Sequence variants of a minibinder against the LOC100145051 protein

The target is the LOC100145051 protein from Euteleostomi.

Target sequence: MAKKVAVILAGCGVYDGSEIHESSAVYVHLSRAGAQTEFFAPNTDQMHVVSHTKGQPTKETRNVLEESARIARGNIKDLKDLDVSEYDAVIIPGGFGVAKNLSTWAVKGKDCSVAKEVEAVIKGFHGAKKPIGLCCISPVLAAKLFPGCELTVGCDTECEKYVHLQLPQICSK

Starting binder sequence: QTLEELSDEYFDEYRKEGYVFIHIMKDDDTIEAMAIKDDKELWFFGGATEDKNNFLIAIIDKKKGYTSVYLLSYKKEN

Folding the sequences together gives this model.
């Protein structure tokens, strides 16, 4: 039987969503491996809508699921409907929208938390001992949920999987 | 030392290595940036920790053949 892999998207675009090149590369890699890919995204407002030519926020409002559908070509489901038991693995491609839309890291600082729906999914796969792939910036979600863990980062076809968790002591007195 | 000062130190070190920053967004408590060098990419994402005494900075250094992810925690100065 082909492996079923859930892919969680956080919008569409490197500065305010999921990184398009990385998300596409994940899909292509899974397809070449014979996996069945299903896309999910939270049905929430984006934290930012960023002009990618100017690198600055706009006053627009957009929905994370609707924007993610641009990458998924419409074949996407609300994250609330993800049933861990139906999938063999979960992958979260990178993009600044991961930190912005799947957590409050960008806004709250000290009150940063992983989005409730995202936390439930990640902990669900972890508890079921199923693989969790975290690309690029996505490992910050795992660092928040599982302090002190060593991370393995999922890569596109151009990189090896390395994770360096470095907690510098530069600011300790 | 503030988050802005600490991140600027990292930005300067990477600029010396030939990285060009194409995106910087920052305010008092957060920093987000992206830099490029040839086919390499560098992403920064930082914010204050939950207890306000520390800054958490994620540095994502995408190199040819691999990606390094550094999660750095720094104590906030008075």

Nothing here has been measured: the structures and all effects on binding are computational predictions.

Variant 1. Changing binder Gly47 to Asn and Lys52 to Tyr greatly improves predicted binding over the starting design, the initial reference. Gly47 only grazes target Trp105, whereas Asn47 hydrogen-bonds to the backbone of target Trp105 and Ala106. Lys52 has no lasting partner, while Tyr52 lies against target Lys110 and may relieve repulsion between the lysines. The binder also shifts position, and neither edit can be credited alone. This variant becomes the reference, the best design so far, on which further edits are made and judged.

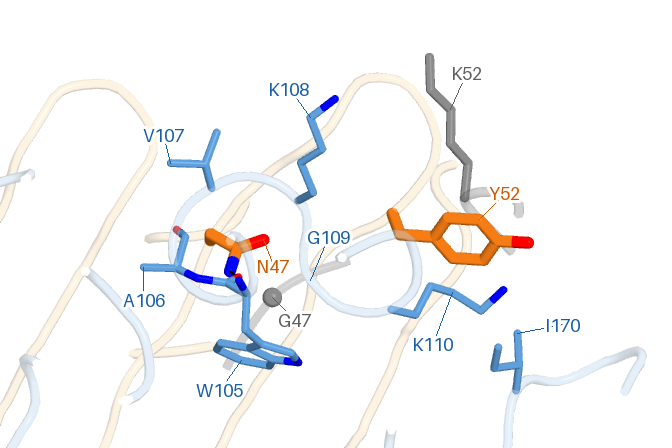
Gly47 to Asn and Lys52 to Tyr near target Trp105, Ala106 and Lys110, with old side chains gray, new ones orange and target residues blue. Throughout, dashed lines are the polar contacts of just the one model drawn; the discussion ignores those that don't recur across predictions.

Variant 2. With binder Thr49 changed to Asp, predicted affinity is much lower. The loop threonine rests against target Lys108. Aspartate gives up that contact and places a negative charge near target Asp111, so repulsion is a likely cause. The reference keeps Thr49.

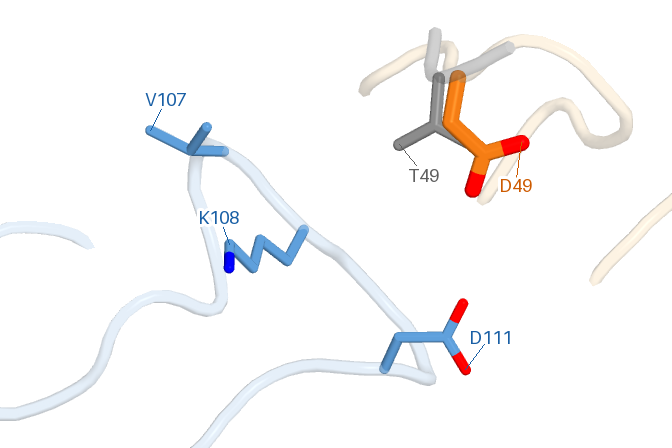
Thr49 to Asp beside target Val107, Lys108 and Asp111.

Variant 3. The binder edits Gly65 to Glu and Lys75 to Ala are predicted to destabilize the complex. Both lie in strand 5, where neither original residue steadily engages the target. Glu65 just reaches target Leu167, and Ala75 brushes target Glu158. These marginal contacts do not explain the loss, and neither edit is kept.

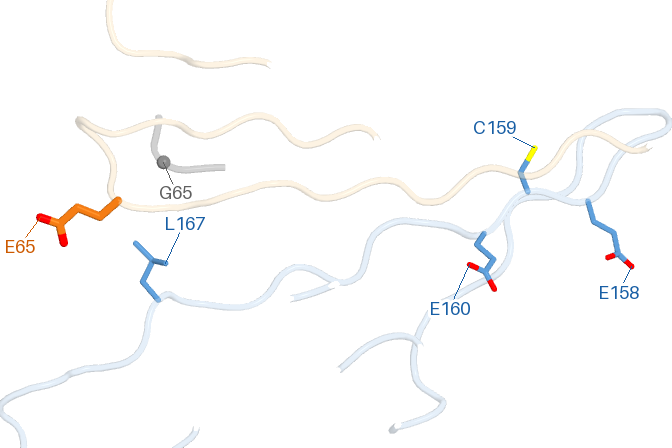
Gly65 to Glu with target Glu158, Glu160 and Leu167.

Variant 4. Changing binder Thr49 to Trp and Val69 to Trp leaves predicted binding essentially unchanged. Trp49 retains the contact with target Lys108 and extends to Val107 and Asp111. In strand 5, Trp69 still meets target Pro139 and adds Leu151. The binder repositions, apparently making room for both rings, but the added contact brings no net benefit. The reference stands.

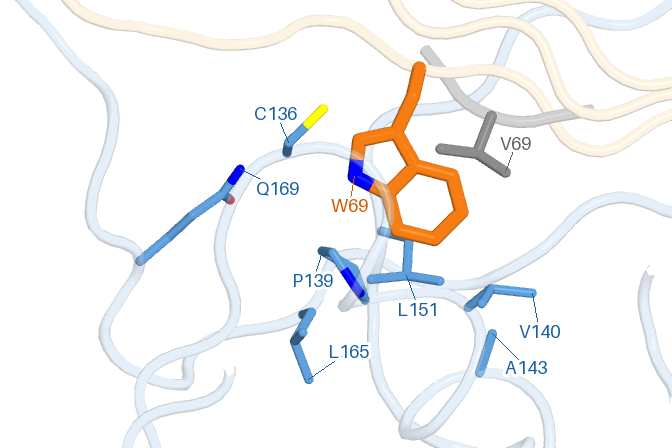
Val69 to Trp among target Pro139, Val140 and Leu151.

Variant 5. Binder Leu72 to Ile has no appreciable effect on predicted affinity. Neither isomer holds a steady contact with the target from this strand 5 position. A hydrogen bond appears elsewhere, between binder Asp27 and target His48, without evident gain. The edit is not carried forward.

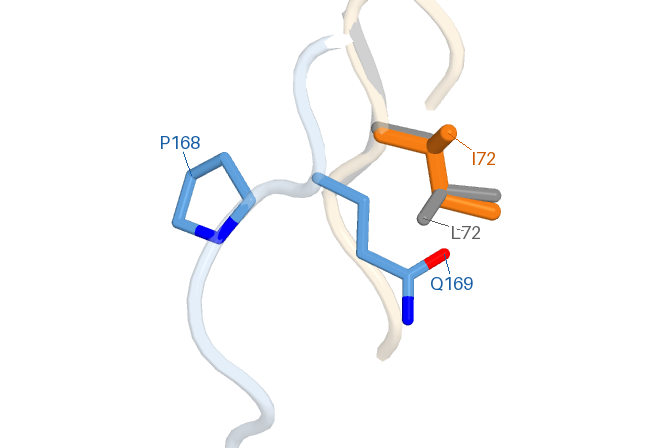
Leu72 to Ile with target Pro168 and Gln169.

Variant 6. When binder Ser73 changes to Asp, the modelled interaction stays about as strong. The strand 5 serine lightly touches target Lys110, and aspartate sits more fully against it. Despite the opposite charges, no salt bridge is seen, which may be why nothing is gained. Ser73 remains.

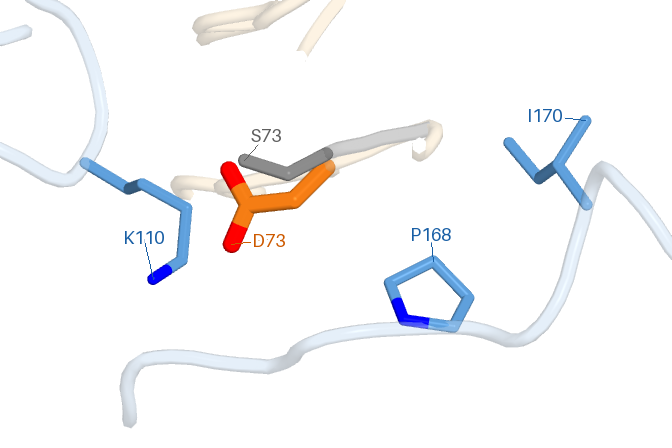
Ser73 to Asp with target Lys110, Pro168 and Ile170.

Variant 7. The design with binder Tyr66 changed to Glu is expected to bind about as well as the reference. Neither side chain has a persistent target partner, which probably lets this strand 5 position tolerate a swap from aromatic to acidic. The reference is unchanged.

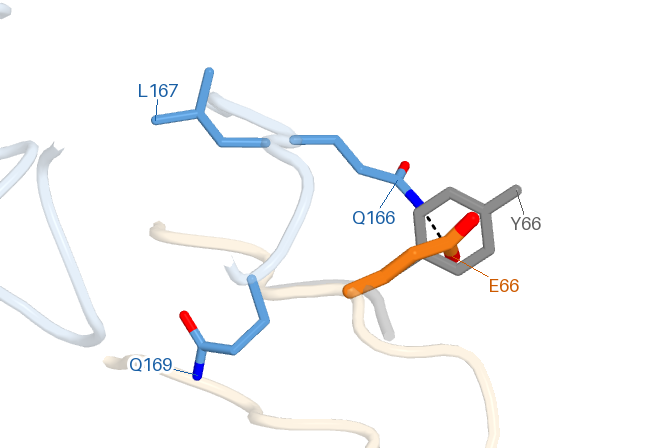
Tyr66 to Glu near target Gln166, Leu167 and Gln169, with the old binder laid onto the new pose.

Variant 8. Binder Tyr52 to Arg is predicted to destabilize the complex severely. Both side chains reach from strand 4 to target Lys110, but arginine sets a positive charge beside the lysine where tyrosine offers a neutral ring. Repulsion is the likely penalty. Further away, binder Trp43 loses target Glu19 and Gly94, and binder Thr67 loses target Cys136. Tyr52 is retained.

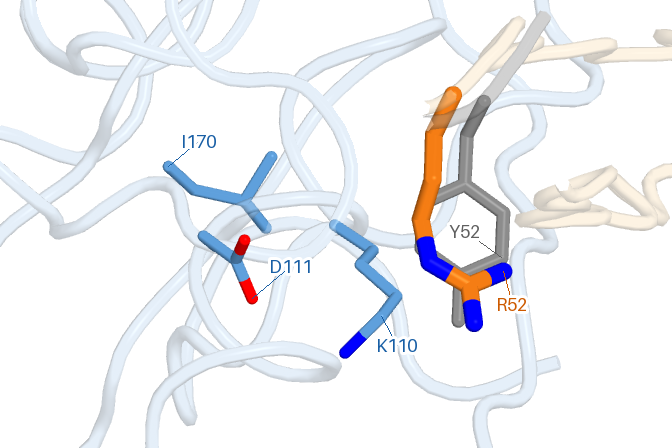
Tyr52 to Arg beside target Lys110, Asp111 and Ile170.

Variant 9. Changing binder Gly65 to Pro and Leu71 to Arg, both in strand 5, reduces predicted binding. Position 65, previously unengaged, gains a backbone hydrogen bond with target Gln169. Arg71 forms a salt bridge with target Glu150 and a backbone hydrogen bond with target Val163, but abandons the leucine's contacts with target Trp105 and Val140 and approaches target Lys144 and Lys161. Lost nonpolar packing and repulsion may outweigh the new bonds, although the proline could also contribute. Both edits are dropped.

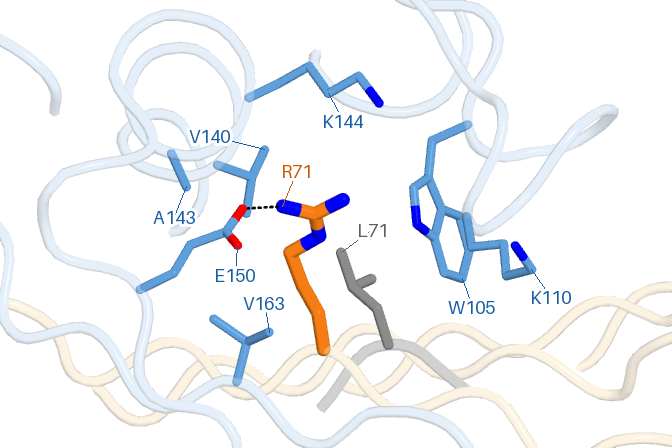
Leu71 to Arg among target Trp105, Val140, Lys144 and Glu150.

Variant 10. Changing binder Phe45 to Ile makes the modelled interaction stronger. From strand 3, phenylalanine contacts target Phe96, Lys100, Trp105 and Ala106, while isoleucine keeps only the aromatic partners. Nearby, binder Asn47 gains a contact with target Val107 and a hydrogen bond to the backbone of target Gly109. The smaller, strand-favoring side chain may let this region seat better. This variant becomes the reference.

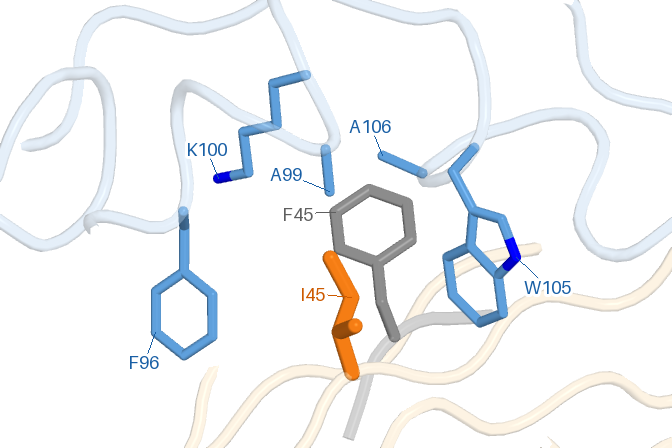
Phe45 to Ile with target Phe96, Lys100, Trp105 and Ala106.

Variant 11. Together, binder Trp43 to Phe and Thr67 to Ile leave predicted affinity about level. In strand 3, Phe43 preserves contacts with target Val14, Phe96, Cys136 and Ile137 but no longer reaches Glu19, Gly94 or Gly95. In strand 5, Ile67 keeps the threonine's contacts with target Cys136 and the Leu167 backbone, and adds Cys135 and Gln169. The edits may each be neutral or may offset one another. Neither is adopted.

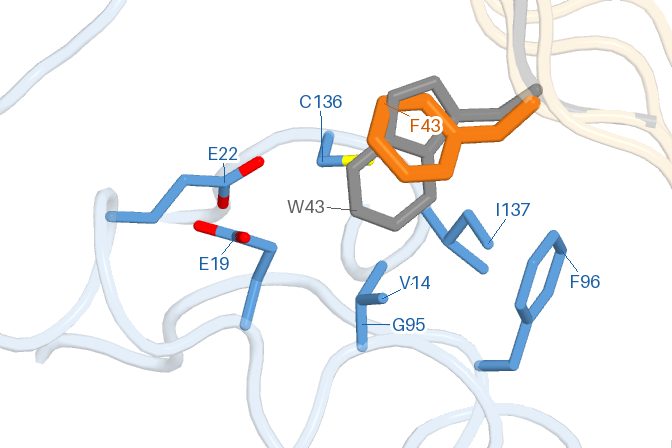
Trp43 to Phe among target Val14, Glu19, Phe96, Cys136 and Ile137.

Variant 12. With binder Leu56 changed to Trp, the design is expected to be a far weaker binder. Either residue contacts target Trp105, Ile137 and Val140 from strand 4, so the larger ring finds no new partner. The binder shifts, and its Trp43, Thr67 and Leu71 lose target Gly94, Cys136 and Trp105, respectively. This suggests crowding of a site that leucine already fills. Leu56 stays.

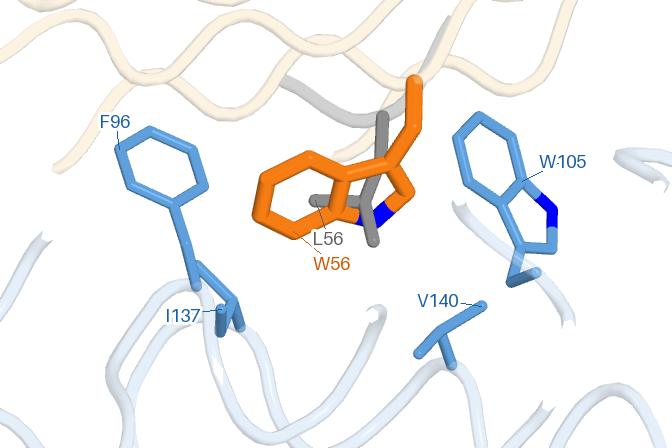
Leu56 to Trp with target Phe96, Trp105, Ile137 and Val140.

Variant 13. Binder Asn54 to Ile sharply reduces predicted binding. The strand 4 asparagine touches target Trp105 and Gly109, whereas isoleucine keeps only Trp105. Binder Trp43 also loses target Glu19, Gly94 and Cys136. A branched nonpolar side chain may suit the backbone of the target's Gly109 loop less well than an amide does. The edit is discarded.

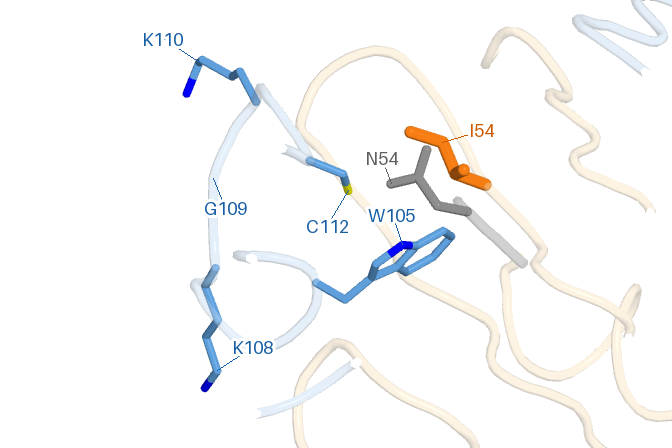
Asn54 to Ile beside target Trp105, Gly109 and Lys110.

Variant 14. The binder edits Thr30 to Tyr and Val69 to Leu are predicted to stabilize the complex. In strand 2, Thr30 only skims target Ala106, while Tyr30 spans target His48, Lys100 and Ala106. Leu69 keeps target Pro139 and adds Val140, though the backbone hydrogen bond to target Leu165 disappears. Binder Asn47 also lets go of target Val107 and Gly109. Broader packing plausibly outweighs these losses, but each edit's share is unknown. Both enter the reference.

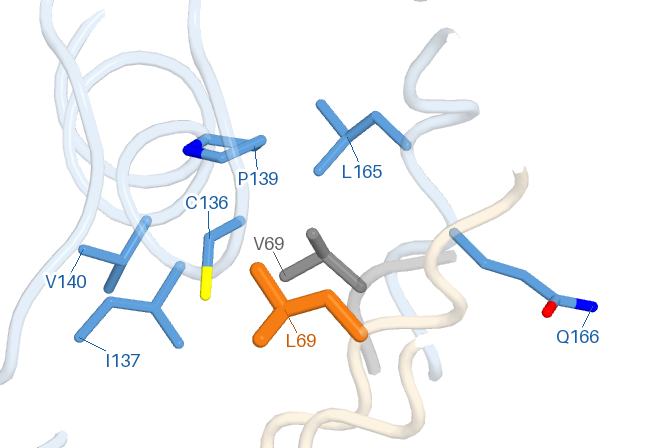
Val69 to Leu among target Pro139, Val140 and Leu165.

Variant 15. On changing binder His23 to Arg and Asn54 to Thr, the modelled interaction gets much weaker. In strand 1, Arg23 keeps the histidine's contacts with target Tyr15 and Gly55 and adds a hydrogen bond to the Gly55 backbone. Thr54 still touches target Trp105, Gly109 and Lys110, but lacks the hydrogen bond that Asn54 makes to the Lys110 backbone in the current reference. Binder Asn47 also loses its bond to target Ala106. Variant 13 makes position 54 the likelier cause, without excluding Arg23. Neither edit is kept.

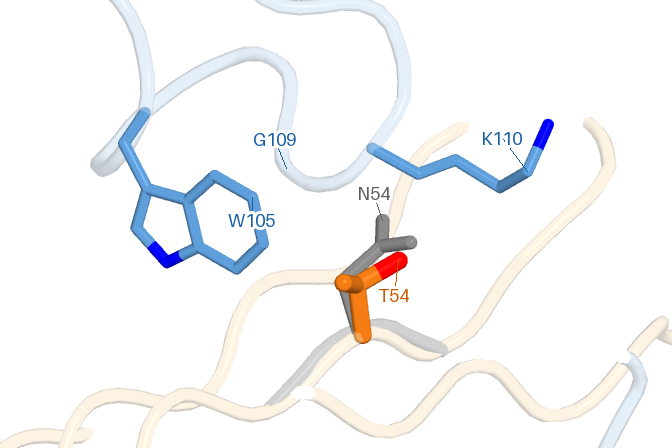
Asn54 to Thr near target Trp105, Gly109 and Lys110, with the old binder laid onto the new pose.

Variant 16. With binder Ile24 changed to Met and Phe55 to Thr, predicted binding is about the same. In strand 1, Ile24 grazes target Gly55, and methionine adds only a faint touch on target Gln56. In strand 4, either residue at position 55 scarcely reaches target Trp105. Both positions appear peripheral, and the reference stands.

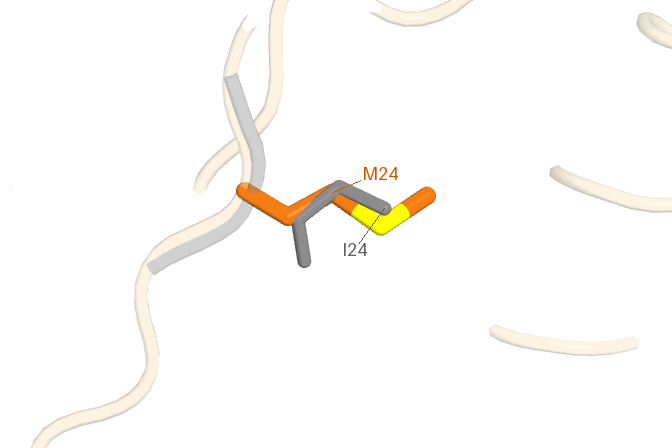
Ile24 to Met, with no target residue close enough to be drawn.

Variant 17. Binder Leu69 to Thr and Leu71 to Met are together predicted neither to stabilize nor to destabilize the complex appreciably. Thr69 trades packing against target Pro139 and Val140 for hydrogen bonds to the backbone of target Cys136 and Leu165. Met71 loses target Trp105, keeps Val140 and reaches Ala143 and Val163, bonding to the latter backbone to backbone. Gains and losses seem to balance, and both leucines remain.

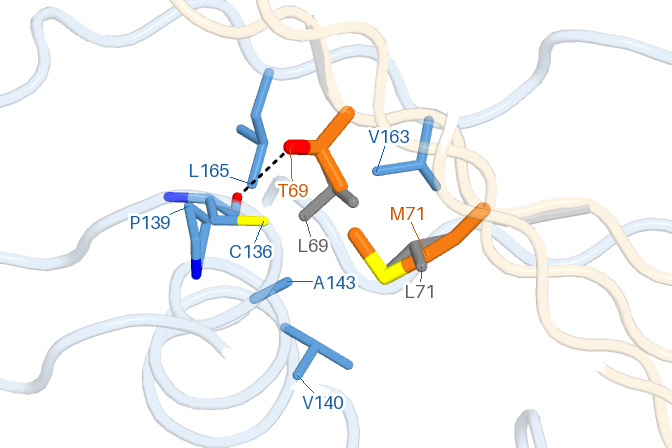
Leu69 to Thr and Leu71 to Met near target Cys136, Val140, Val163 and Leu165, with the old binder laid onto the new pose.

Variant 18. Changing binder Leu72 to Ile and Ser73 to Ala gives a predicted affinity similar to that of the reference. Position 72 again has no steady partner. Ala73 meets target Lys110 more fully than serine does, but as in variant 6 the closer contact brings no evident advantage. The edits are not retained.

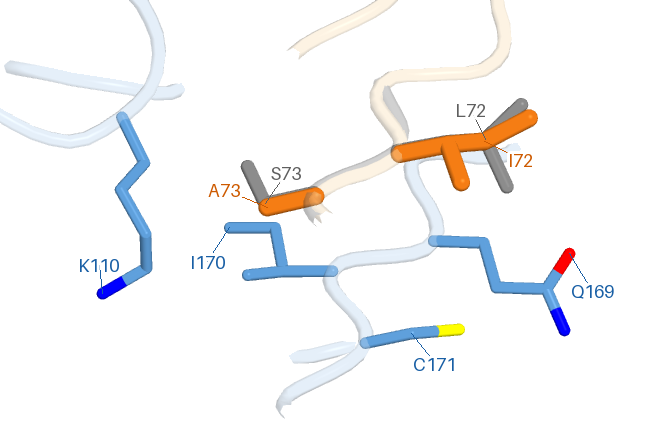
Leu72 to Ile and Ser73 to Ala with target Lys110, Gln169, Ile170 and Cys171.

The best design overall is variant 14, which is expected to be a much stronger binder than the starting design and has a confidently predicted interface. It carries Thr30 to Tyr, Phe45 to Ile, Gly47 to Asn, Lys52 to Tyr and Val69 to Leu.

Final binder sequence: QTLEELSDEYFDEYRKEGYVFIHIMKDDDYIEAMAIKDDKELWFIGNATEDYNNFLIAIIDKKKGYTSLYLLSYKKEN

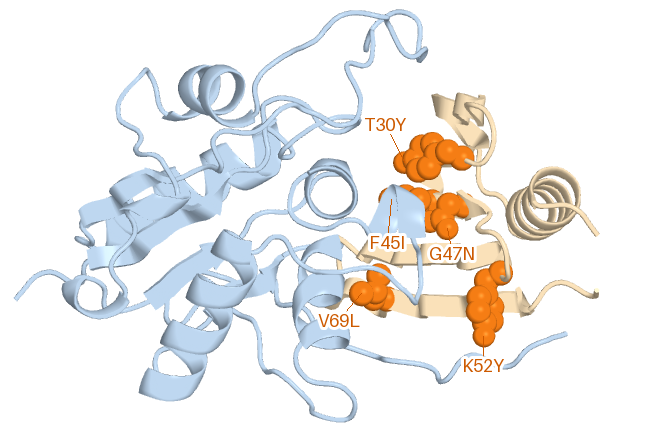
The whole final complex, with the target pale blue, the binder pale orange and side chains that differ from the start as orange spheres.

The predictions favor a binder that covers the target's nonpolar surface around Phe96, Trp105, Ile137 and Val140 with side chains of matching size. Isoleucine is preferred to phenylalanine at binder position 45, and leucine is strongly preferred to tryptophan at 56. An aromatic residue at binder position 43 covers target Val14, Phe96, Cys136 and Ile137, and leucines at 69 and 71 extend the patch, although some paired replacements there do about as well. Binder Tyr30, favored together with Leu69, reaches target His48 and Lys100. The modelled interface also includes binder His23 and Met34 against target Tyr15, binder Met25 against target Val50 and Pro57, and a salt bridge from binder Glu32 to target Lys100, none of them probed by a single edit.

Along the target's stretch from Trp105 to Asp111, the predictions favor neutral side chains that can hydrogen-bond or lie against a lysine. Binder Asn47, introduced together with Tyr52, and Asn54 engage the target backbone, while binder Thr49 and Tyr52 rest on target Lys108 and Lys110. The binder features to avoid are an acid at 49, a positive charge at 52, a β-branched replacement for Asn54, extra bulk at 56 and, less certainly, arginine at 71 or replacement of Gly65. Peripheral binder positions 24, 55, 66, 72 and 73 accept the substitutions tried with little change in predicted binding.